Redesigning an antibody against a DUF6455 protein

A glutamate stood out on this target, sitting on a helix with aspartates on either side, within reach of both antibody chains. It belonged to a DUF6455 domain-containing protein from Nitratireductor, and the binder was an antibody Fv. Nobody measured binding here: every structure and outcome was a computed prediction.

The target sequence was: MTRHPVLQTLSDAFRGWRRRRLAMAELRDLTARHPDALARTAGECGLSTRELKQVVARGTGSDALMHRMMTVYGLDAELLAHDSPELMRDIELACSLCSAKRRCASTLKRTTARAEAGGFCPNADQFAELSLADTR

The starting antibody was: VH: QVQLVQSGAEVKKTGSSVKVSCKASGYNFTNRRMHWVRQAPGQALEWMGHFVYRIDTAKYNDKFKGRVTLTVDRSMSTAYMELSSLRSEDTAMYYCKTNVQTTSYWGQGTMVTVSS VL: DIVMTQSPDSLAVSLGERATINCKSSQSLEYPKYDFEDLTWYQQKPGQPPKLLIYWADIRHSGVPDRFSGSGSGTDFTLTISSLQAEDVAVYYCQNYHESKLTFGQGTKVEIK

The predicted pose of the binder on its target:
């Protein structure tokens, strides 16, 4: 049924979730059982404790600004999730934790949004790379 | 210079099938959704479904009860819509459409007339 | 299973007057989890395919005159033509894209009075 991680493997649970080997419900359950491991796990995953709590509580669900920015780069989130599910989850995570939401929203109302995105969007370099690699 | 060019008008009898082609140029055909939309004379636009070559997946409007088959020919950059068991109410203009970034592109339309 | 309902079905407006077209969805289009809801407005003239006017509810497509504007959120959306011109006689459609499906309103015919 499950490859249940030990306390040190709450980080392994997070990586398993990122790789789609562990459901969010399982990650939430393990996190709730091990509150004393949160700060360590966050550090090992490159997040603050607050960021890890946010991801576990809210998930990395769809963000209107993320999808619109991807559209500006000619990318489709559903197709990328099909082809590169770990990469898509990293993109979702970066957007869910982004502090430039207001600038993103205002920029997306302009036709120059792609040219401006590099100044604030945490995924701008990744989107540009995917856009060049996309032979579509 | 994205362009979608559809096959010519068709006249068909009830009970037969029609296959409309849509040749794409000016963008990477294989990584975009190709939608099919029809419009009966004097009526609203009606979505039939879409196909995405890259993931070899079609999604259909359930209204057509499996009568629609969407396919592509990658080597010719051409999408196809086949509608079977034709009825008189299938008389319509049939369009292919796609989005490239924020722009929507439509084919010129293919008139299909179904008579008994 | 979103239904898009436009009102009115037809509208006669004098040249230079304001035309207002409403589009209502059966469900809210503001889904944070599914925020792919694109409310799109098209113009269609006889014998032509639809032409893109407005995308993402309120953003004018390149080359669309300033007299066209979109507004609204949630379930209620509006296309406004601030000063109707002769070339604006057409049928106007709203469209939603949600969960990989396109859904169109029934259309609103705009005529000169």
């Amino acid at each position: 049924m499950t490859r249940h991680p030990v306390l040190q493997t709450l980080s392994d649970a997070f990586r398993g979730w990122r790789r789609r080997r562990l459901a969010m419900a399982e990650l939430r359950d393990l996190t709730a059982r091990h509150p004393d491991a949160l700060a360590r796990t966050a550090g090992e995953c490159g997040l603050s404790t607050r960021e890890l709590k946010q991801v576990v509580a809210r998930g990395t669900g769809s963000d209107a600004l993320m999808h619109r920015m991807m559209t500006v780069y000619g990318l489709d989130a559903e197709l990328l999730a099909h082809d590169s599910p770990e990469l898509m989850r990293d993109i979702e995570l970066a957007c869910s934790l982004c502090s430039a939401k207001r600038r993103c929203a205002s920029t997306l109302k302009r036709t120059t949004a792609r040219a401006e995105a590099g100044g604030f969007c945490p995924n701008a370099d990744q989107f540009a790379e995917l856009s060049l690699a996309d032979t579509r | 210079q994205v362009q979608l060019v559809q096959s010519g008008a068709e006249v068909k009898k009830t009970g037969s099938s029609v296959k409309v082609s849509c040749k794409a140029s000016g963008y990477n055909f294989t990584n975009r959704r190709m939608h099919w939309v029809r419009q009966a004379p004097g009526q609203a636009l009606e979505w039939m479904g879409h196909f995405v070559y890259r993931i070899d997946t079609a999604k259909y409007n359930d209204k057509f009860k499996g009568r629609v088959t969407l396919t592509v020919d990658r080597s010719m950059s051409t999408a196809y819509m086949e509608l079977s068991s034709l009825r008189s109410e299938d008389t319509a203009m049939y369009y292919c459409k796609t989005n490239v970034q924020t722009t929507s592109y439509w084919g010129q339309g293919t008139m299909v007339t179904v008579s008994s | 299973d979103i239904v898009m309902t436009q009102s009115p079905d037809s509208l006669a407006v004098s040249l230079g007057e304001r035309a207002t077209i409403n589009c209502k969805s059966s469900q809210s289009l503001e889904y944070p989890k599914y925020d792919f809801e694109d409310l799109t407005w098209y113009q269609q003239k006889p014998g032509q395919p639809p032409k893109l006017l407005i995308y993402w509810a309120d953003i004018r497509h390149s080359g669309v005159p300033d007299r066209f504007s979109g507004s609204g959120s949630g379930t209620d959306f509006t296309l406004t033509i601030s000063s109707l011109q002769a070339e604006d006689v057409a049928v106007y459609y709203c469209q939603n894209y949600h969960e990989s499906k396109l859904t169109f309103g029934q259309g609103t015919k705009v005529e000169i009075k």

Residues were numbered sequentially along each chain, rather than by an antibody convention. The starting antibody served as the first working design.

1. We began with heavy-chain N31W + light-chain W56Q. N31 had hydrogen-bonded to target D134, while W56 lay against target R68 and T71. Compared with the working design, the pair produced far looser predicted binding and was dropped. No reliable pose emerged, and either lost interaction could have been responsible.

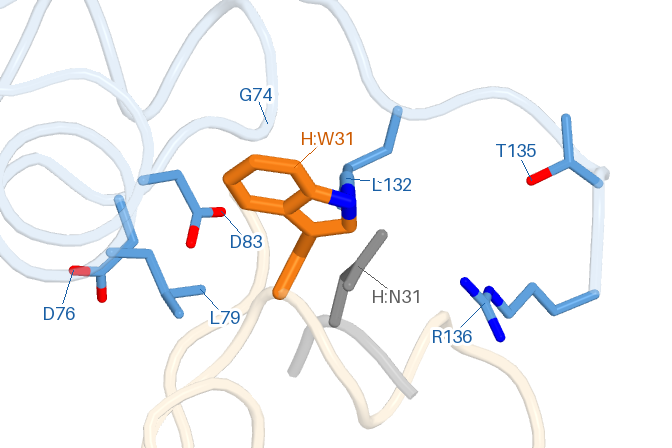
Heavy-chain N31W is shown near target G74, D76 and T135, with the old side chain gray, the new one orange and target residues blue. In every panel, a dashed line is a polar contact in that particular model; some don't hold up in repeat predictions, and the text doesn't count them.

2. Next came heavy-chain R33W+Q101Y with light-chain K33D+D58W. Heavy-chain R33 had formed salt bridges with target D76 and E78, and Q101 grazed target T71 through G74 and R114. Light-chain D58 paired with target K109, while K33 had no stable partner. Predicted binding went sharply downward, and the design was discarded. With four mutations and no dependable pose, the cause stayed open.

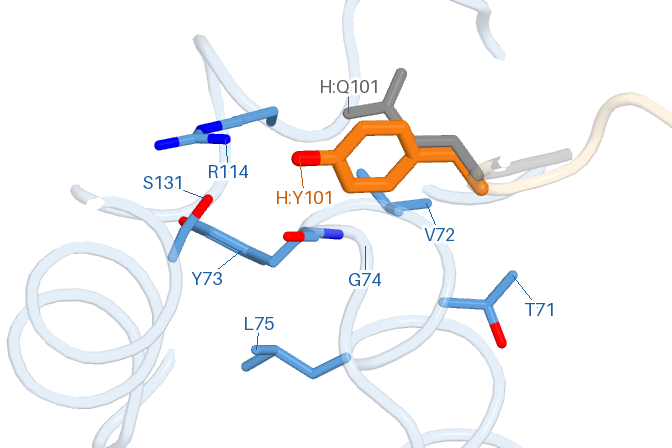
Heavy-chain Q101Y is overlaid on the earlier pose beside target T71, V72 and Y73.

3. In heavy-chain N28M + light-chain F36Y, the old asparagine had brushed target D134, T135 and R136, and the phenylalanine rested on target H67. The prediction classed this variant as affinity-preserving, so the working design stayed. M28 settled against those three terminal residues and Y36 against target A64, but heavy-chain R32 lost its salt bridge to target D134. Gains and losses may have cancelled.

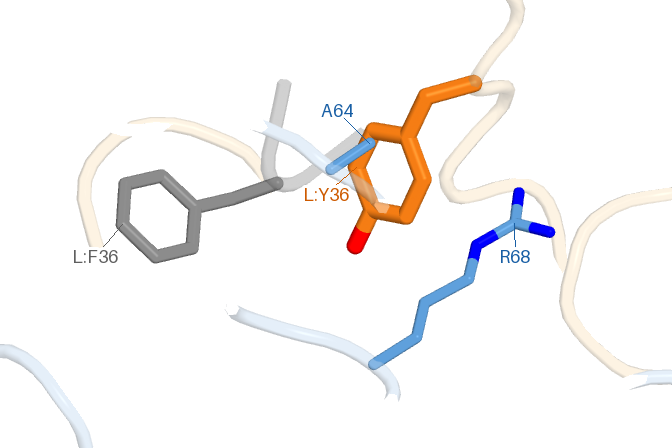
Light-chain F36Y appears near target A64 and R68, with the old binder laid onto the new pose.

4. Heavy-chain N28Q+I55H changed that same lightly engaged asparagine and an isoleucine lying against target L79 and H82. The modelled grip neither tightened nor loosened, and neither mutation was kept. Q28 hydrogen-bonded to the backbone of target T135, and H55 to target H82 and D83. Such bonds may only have repaid the cost of displacing water.

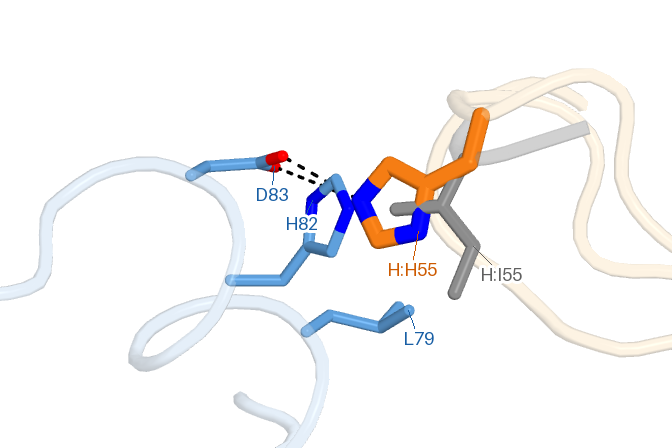
Heavy-chain I55H is shown with target L79, H82 and D83.

5. Heavy-chain R33Q+Q101Y replaced the arginine bridging target D76 and E78 and the glutamine skimming the stretch around target G74. Binding was expected to be much weaker than the working design's, and the pair was rejected. There was no trustworthy pose to inspect. Q101Y had also been in design 2, so a bulky ring there may have crowded the target, though it was never tested alone.

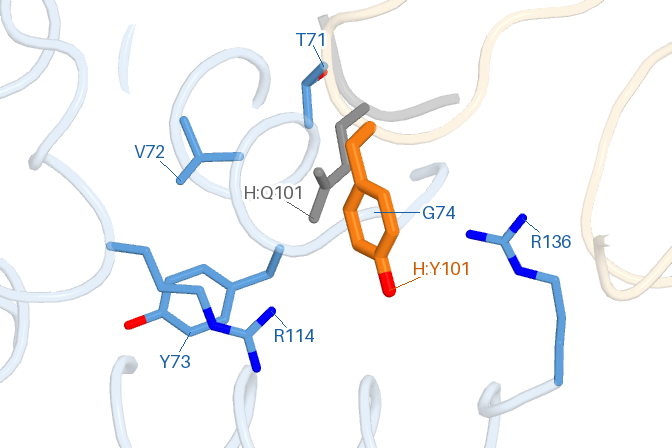
Heavy-chain Q101Y is shown beside target T71 through G74 and R114.

6. Heavy-chain T30K came with light-chain P32G+Y34S+I59E. Of the old residues, only I59 had a steady contact, against target K109. The combination produced far looser computed binding and was set aside. The antibody could not be placed reliably. Glutamate might seem a natural partner for lysine, but nonpolar contact with the lysine's carbon chain may have mattered more.

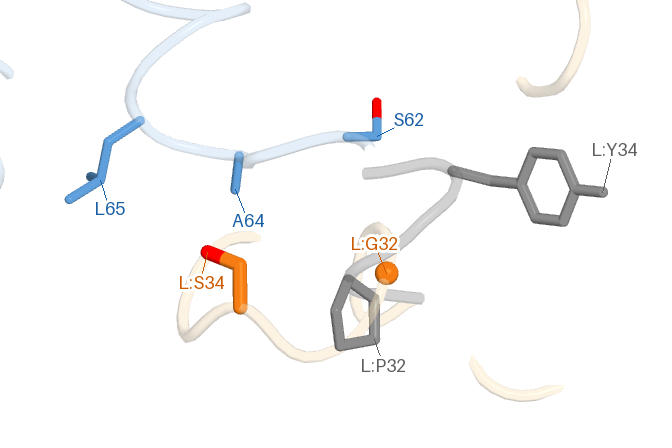
Light-chain Y34S and P32G are overlaid on the earlier pose near target S62, A64 and L65.

7. Light-chain K33E+W56Q altered a lysine with no lasting contact and the tryptophan against target R68 and T71. The direction of predicted binding was steeply downward, so the working design remained. No convincing pose formed. Since design 1 shared W56Q, the likeliest reading was that this target helix favored a broad aromatic face, which glutamine could not supply.

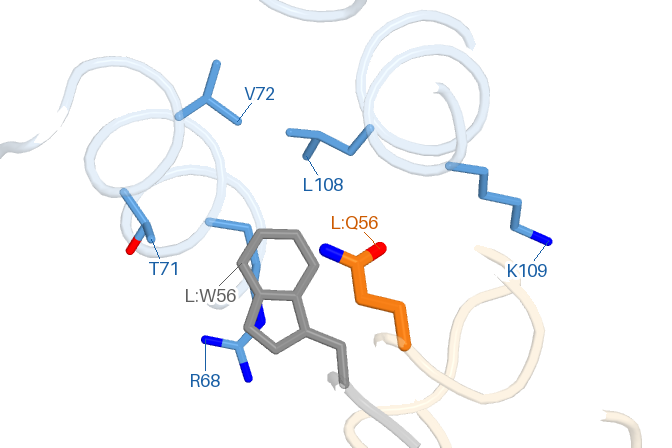
Light-chain W56Q is shown with target R68, T71 and V72.

8. Heavy-chain T30L+N31D was combined with light-chain P32N+F36L. N31 had hydrogen-bonded to target D134 and F36 touched target H67, while T30 and P32 lacked regular partners. The variant was predicted to be strongly affinity-lowering and was dropped. Its pose was uncertain. An aspartate facing target D134 could have been repelled, although losing the phenylalanine ring was another candidate.

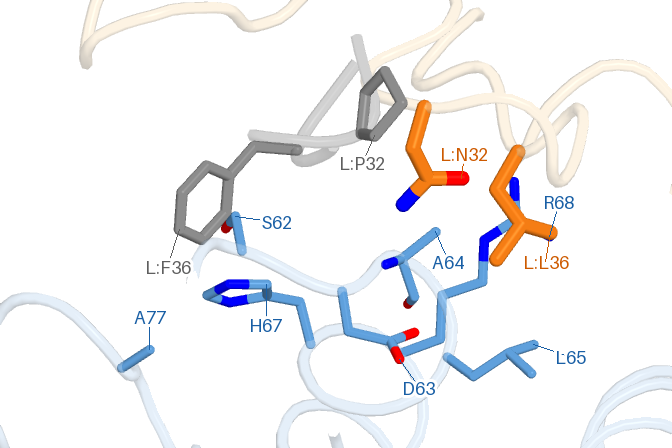
Light-chain F36L and P32N are overlaid on the earlier pose near target A64, H67 and R68.

9. Heavy-chain R33H+Q101G returned to the arginine paired with target D76 and E78 and the glutamine grazing target T71 through G74. The predicted grip tightened, and this became the working design. H33 only brushed the two acids, and light-chain S100 lost its hydrogen bond to target E78, but the pose shifted and light-chain W56 reached target V72. Removing the CDR-H3 side chain perhaps let the antibody seat better. The arginine's salt bridges were dispensable, at least alongside that glycine.

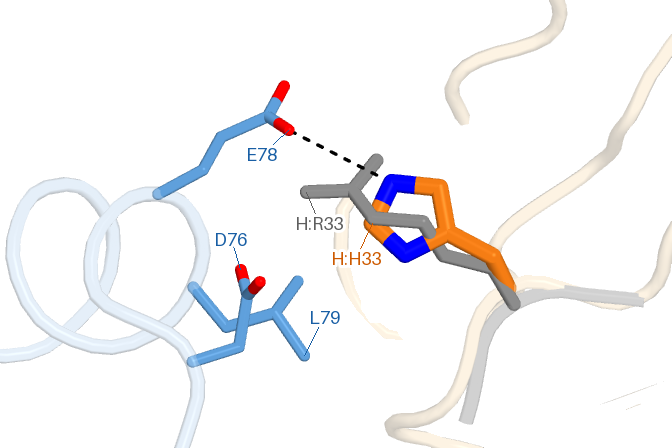
Heavy-chain R33H is shown with target D76, E78 and L79.

10. Light-chain D35G+E99K replaced two acidic residues, neither in steady contact with the target. Binding was expected to be much weaker than the working design's, and the pair was rejected. The new residues made no stable contacts either, but light-chain D58 lost its salt bridge to target K109. A change in loop shape or net charge might have acted indirectly, but the contacts did not show how.

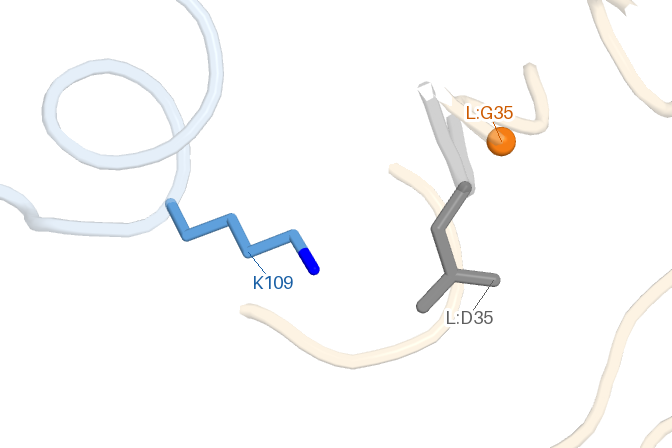
Light-chain D35G is shown with target K109.

11. Heavy-chain H33Y+I55L came with light-chain P32G+D35G. H33 had skimmed target D76 and E78, I55 lay on target L79 and H82, and the light-chain pair had no steady partners. Together the mutations produced tighter predicted binding, and all four were carried forward. Y33 hydrogen-bonded to target E78, L55 kept the isoleucine's partners, and G32 just reached target A64. New packing also joined heavy-chain N28 to target D134, heavy-chain R54 to target L79, and light-chain Y31 to target R68. The tyrosine's longer reach and a more flexible CDR-L1 may both have helped, and D35G was evidently tolerable in this company.

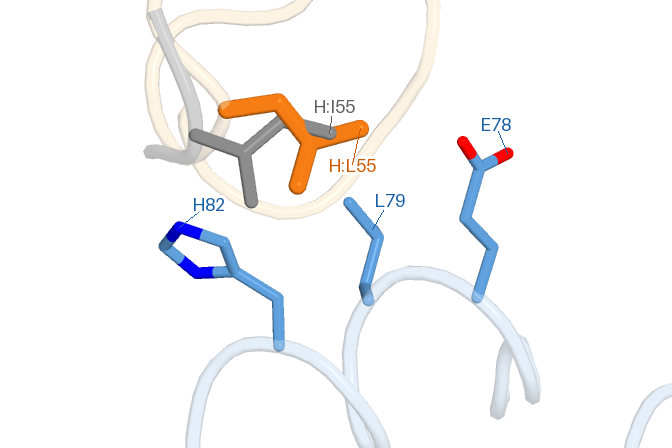
Heavy-chain I55L is shown with target E78, L79 and H82.

12. Heavy-chain T103D + light-chain E99K changed two residues without lasting target contacts. Predicted binding moved in neither direction, and the working design stayed. Neither replacement engaged the target, which probably explained the indifference and suggested that E99K was not harmful in itself.

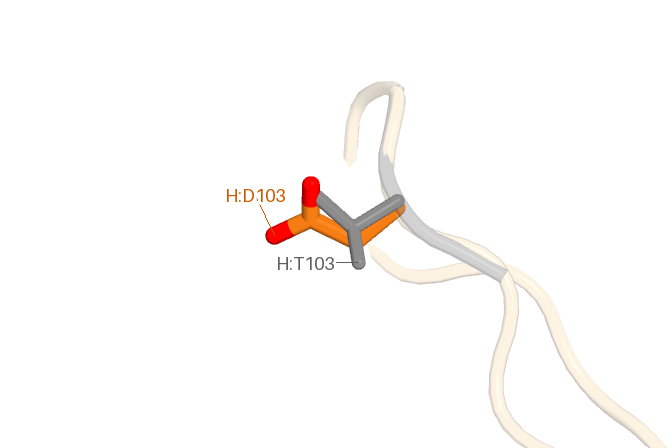
Heavy-chain T103D is shown, with no target residue close enough to draw.

13. In heavy-chain Y53A + light-chain S100H, neither old residue had a steady contact in the working design. The prediction classed the variant as affinity-enhancing, and it became the working design. H100 hydrogen-bonded to target E78, so both chains again held that glutamate. A53 found no partner, but its neighbor V52 regained contact with target L79. Histidine plausibly spanned a gap that serine could not, though the alanine may have shared the credit.

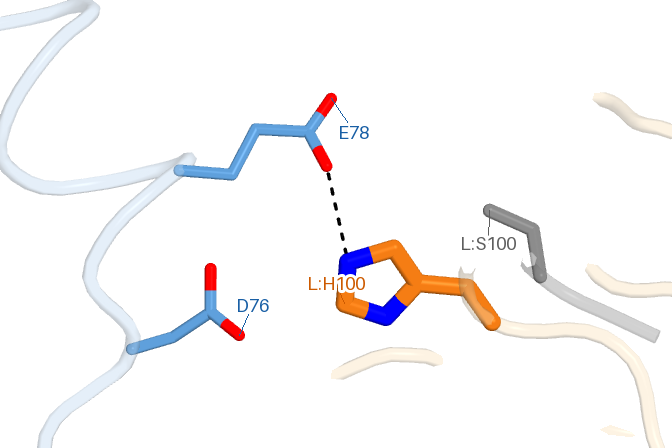
Light-chain S100H is shown with target D76 and E78.

14. Heavy-chain T30E + light-chain E99K altered two positions that had no stable hold on the target. The modelled grip neither tightened nor loosened, and the mutations were left behind. Both new side chains stayed unengaged, presumably with their charges in water.

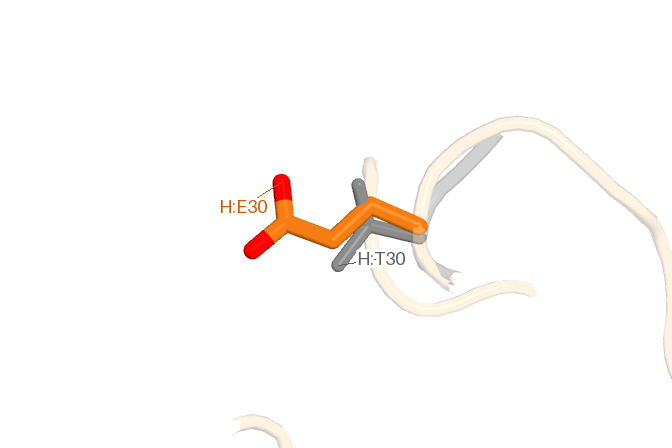
Heavy-chain T30E is shown, with no target residue near enough to include.

The best design overall was design 13, predicted to bind far better than the start. It carried heavy-chain R33Y+Y53A+I55L+Q101G and light-chain P32G+D35G+S100H.

Its sequence was: VH: QVQLVQSGAEVKKTGSSVKVSCKASGYNFTNRYMHWVRQAPGQALEWMGHFVARLDTAKYNDKFKGRVTLTVDRSMSTAYMELSSLRSEDTAMYYCKTNVGTTSYWGQGTMVTVSS VL: DIVMTQSPDSLAVSLGERATINCKSSQSLEYGKYGFEDLTWYQQKPGQPPKLLIYWADIRHSGVPDRFSGSGSGTDFTLTISSLQAEDVAVYYCQNYHEHKLTFGQGTKVEIK

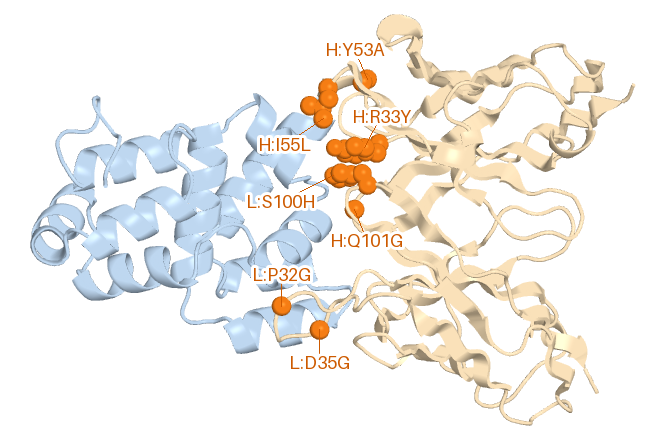
The whole final complex is shown with the target pale blue, the binder pale orange and side chains differing from the start as orange spheres.

So what did this target want? At target E78, the predictions favored ring-bearing hydrogen-bond donors, heavy-chain Y33 and light-chain H100. Next door, target L79 suited the aliphatic heavy-chain V52 and L55, while heavy-chain R54 paired with target D83. Target D134 was held by amides and a positive charge, from heavy-chain N28, N31 and R32.

On the target's more basic side, the favored design offered light-chain aromatics. W56 covered target R68, T71 and V72, while Y31, Y34 and F36 spread across the helices bearing target R68 and A105. Target K109 received both a salt bridge from light-chain D58 and nonpolar packing from light-chain I59.

The predictions went against designs that removed light-chain W56, disturbed those lysine partners, replaced heavy-chain N31, or put tyrosine at heavy-chain 101, where glycine fared well. Adding charges away from the interface brought no predicted gain. Because mutations always came in groups, each of these preferences remained an inference.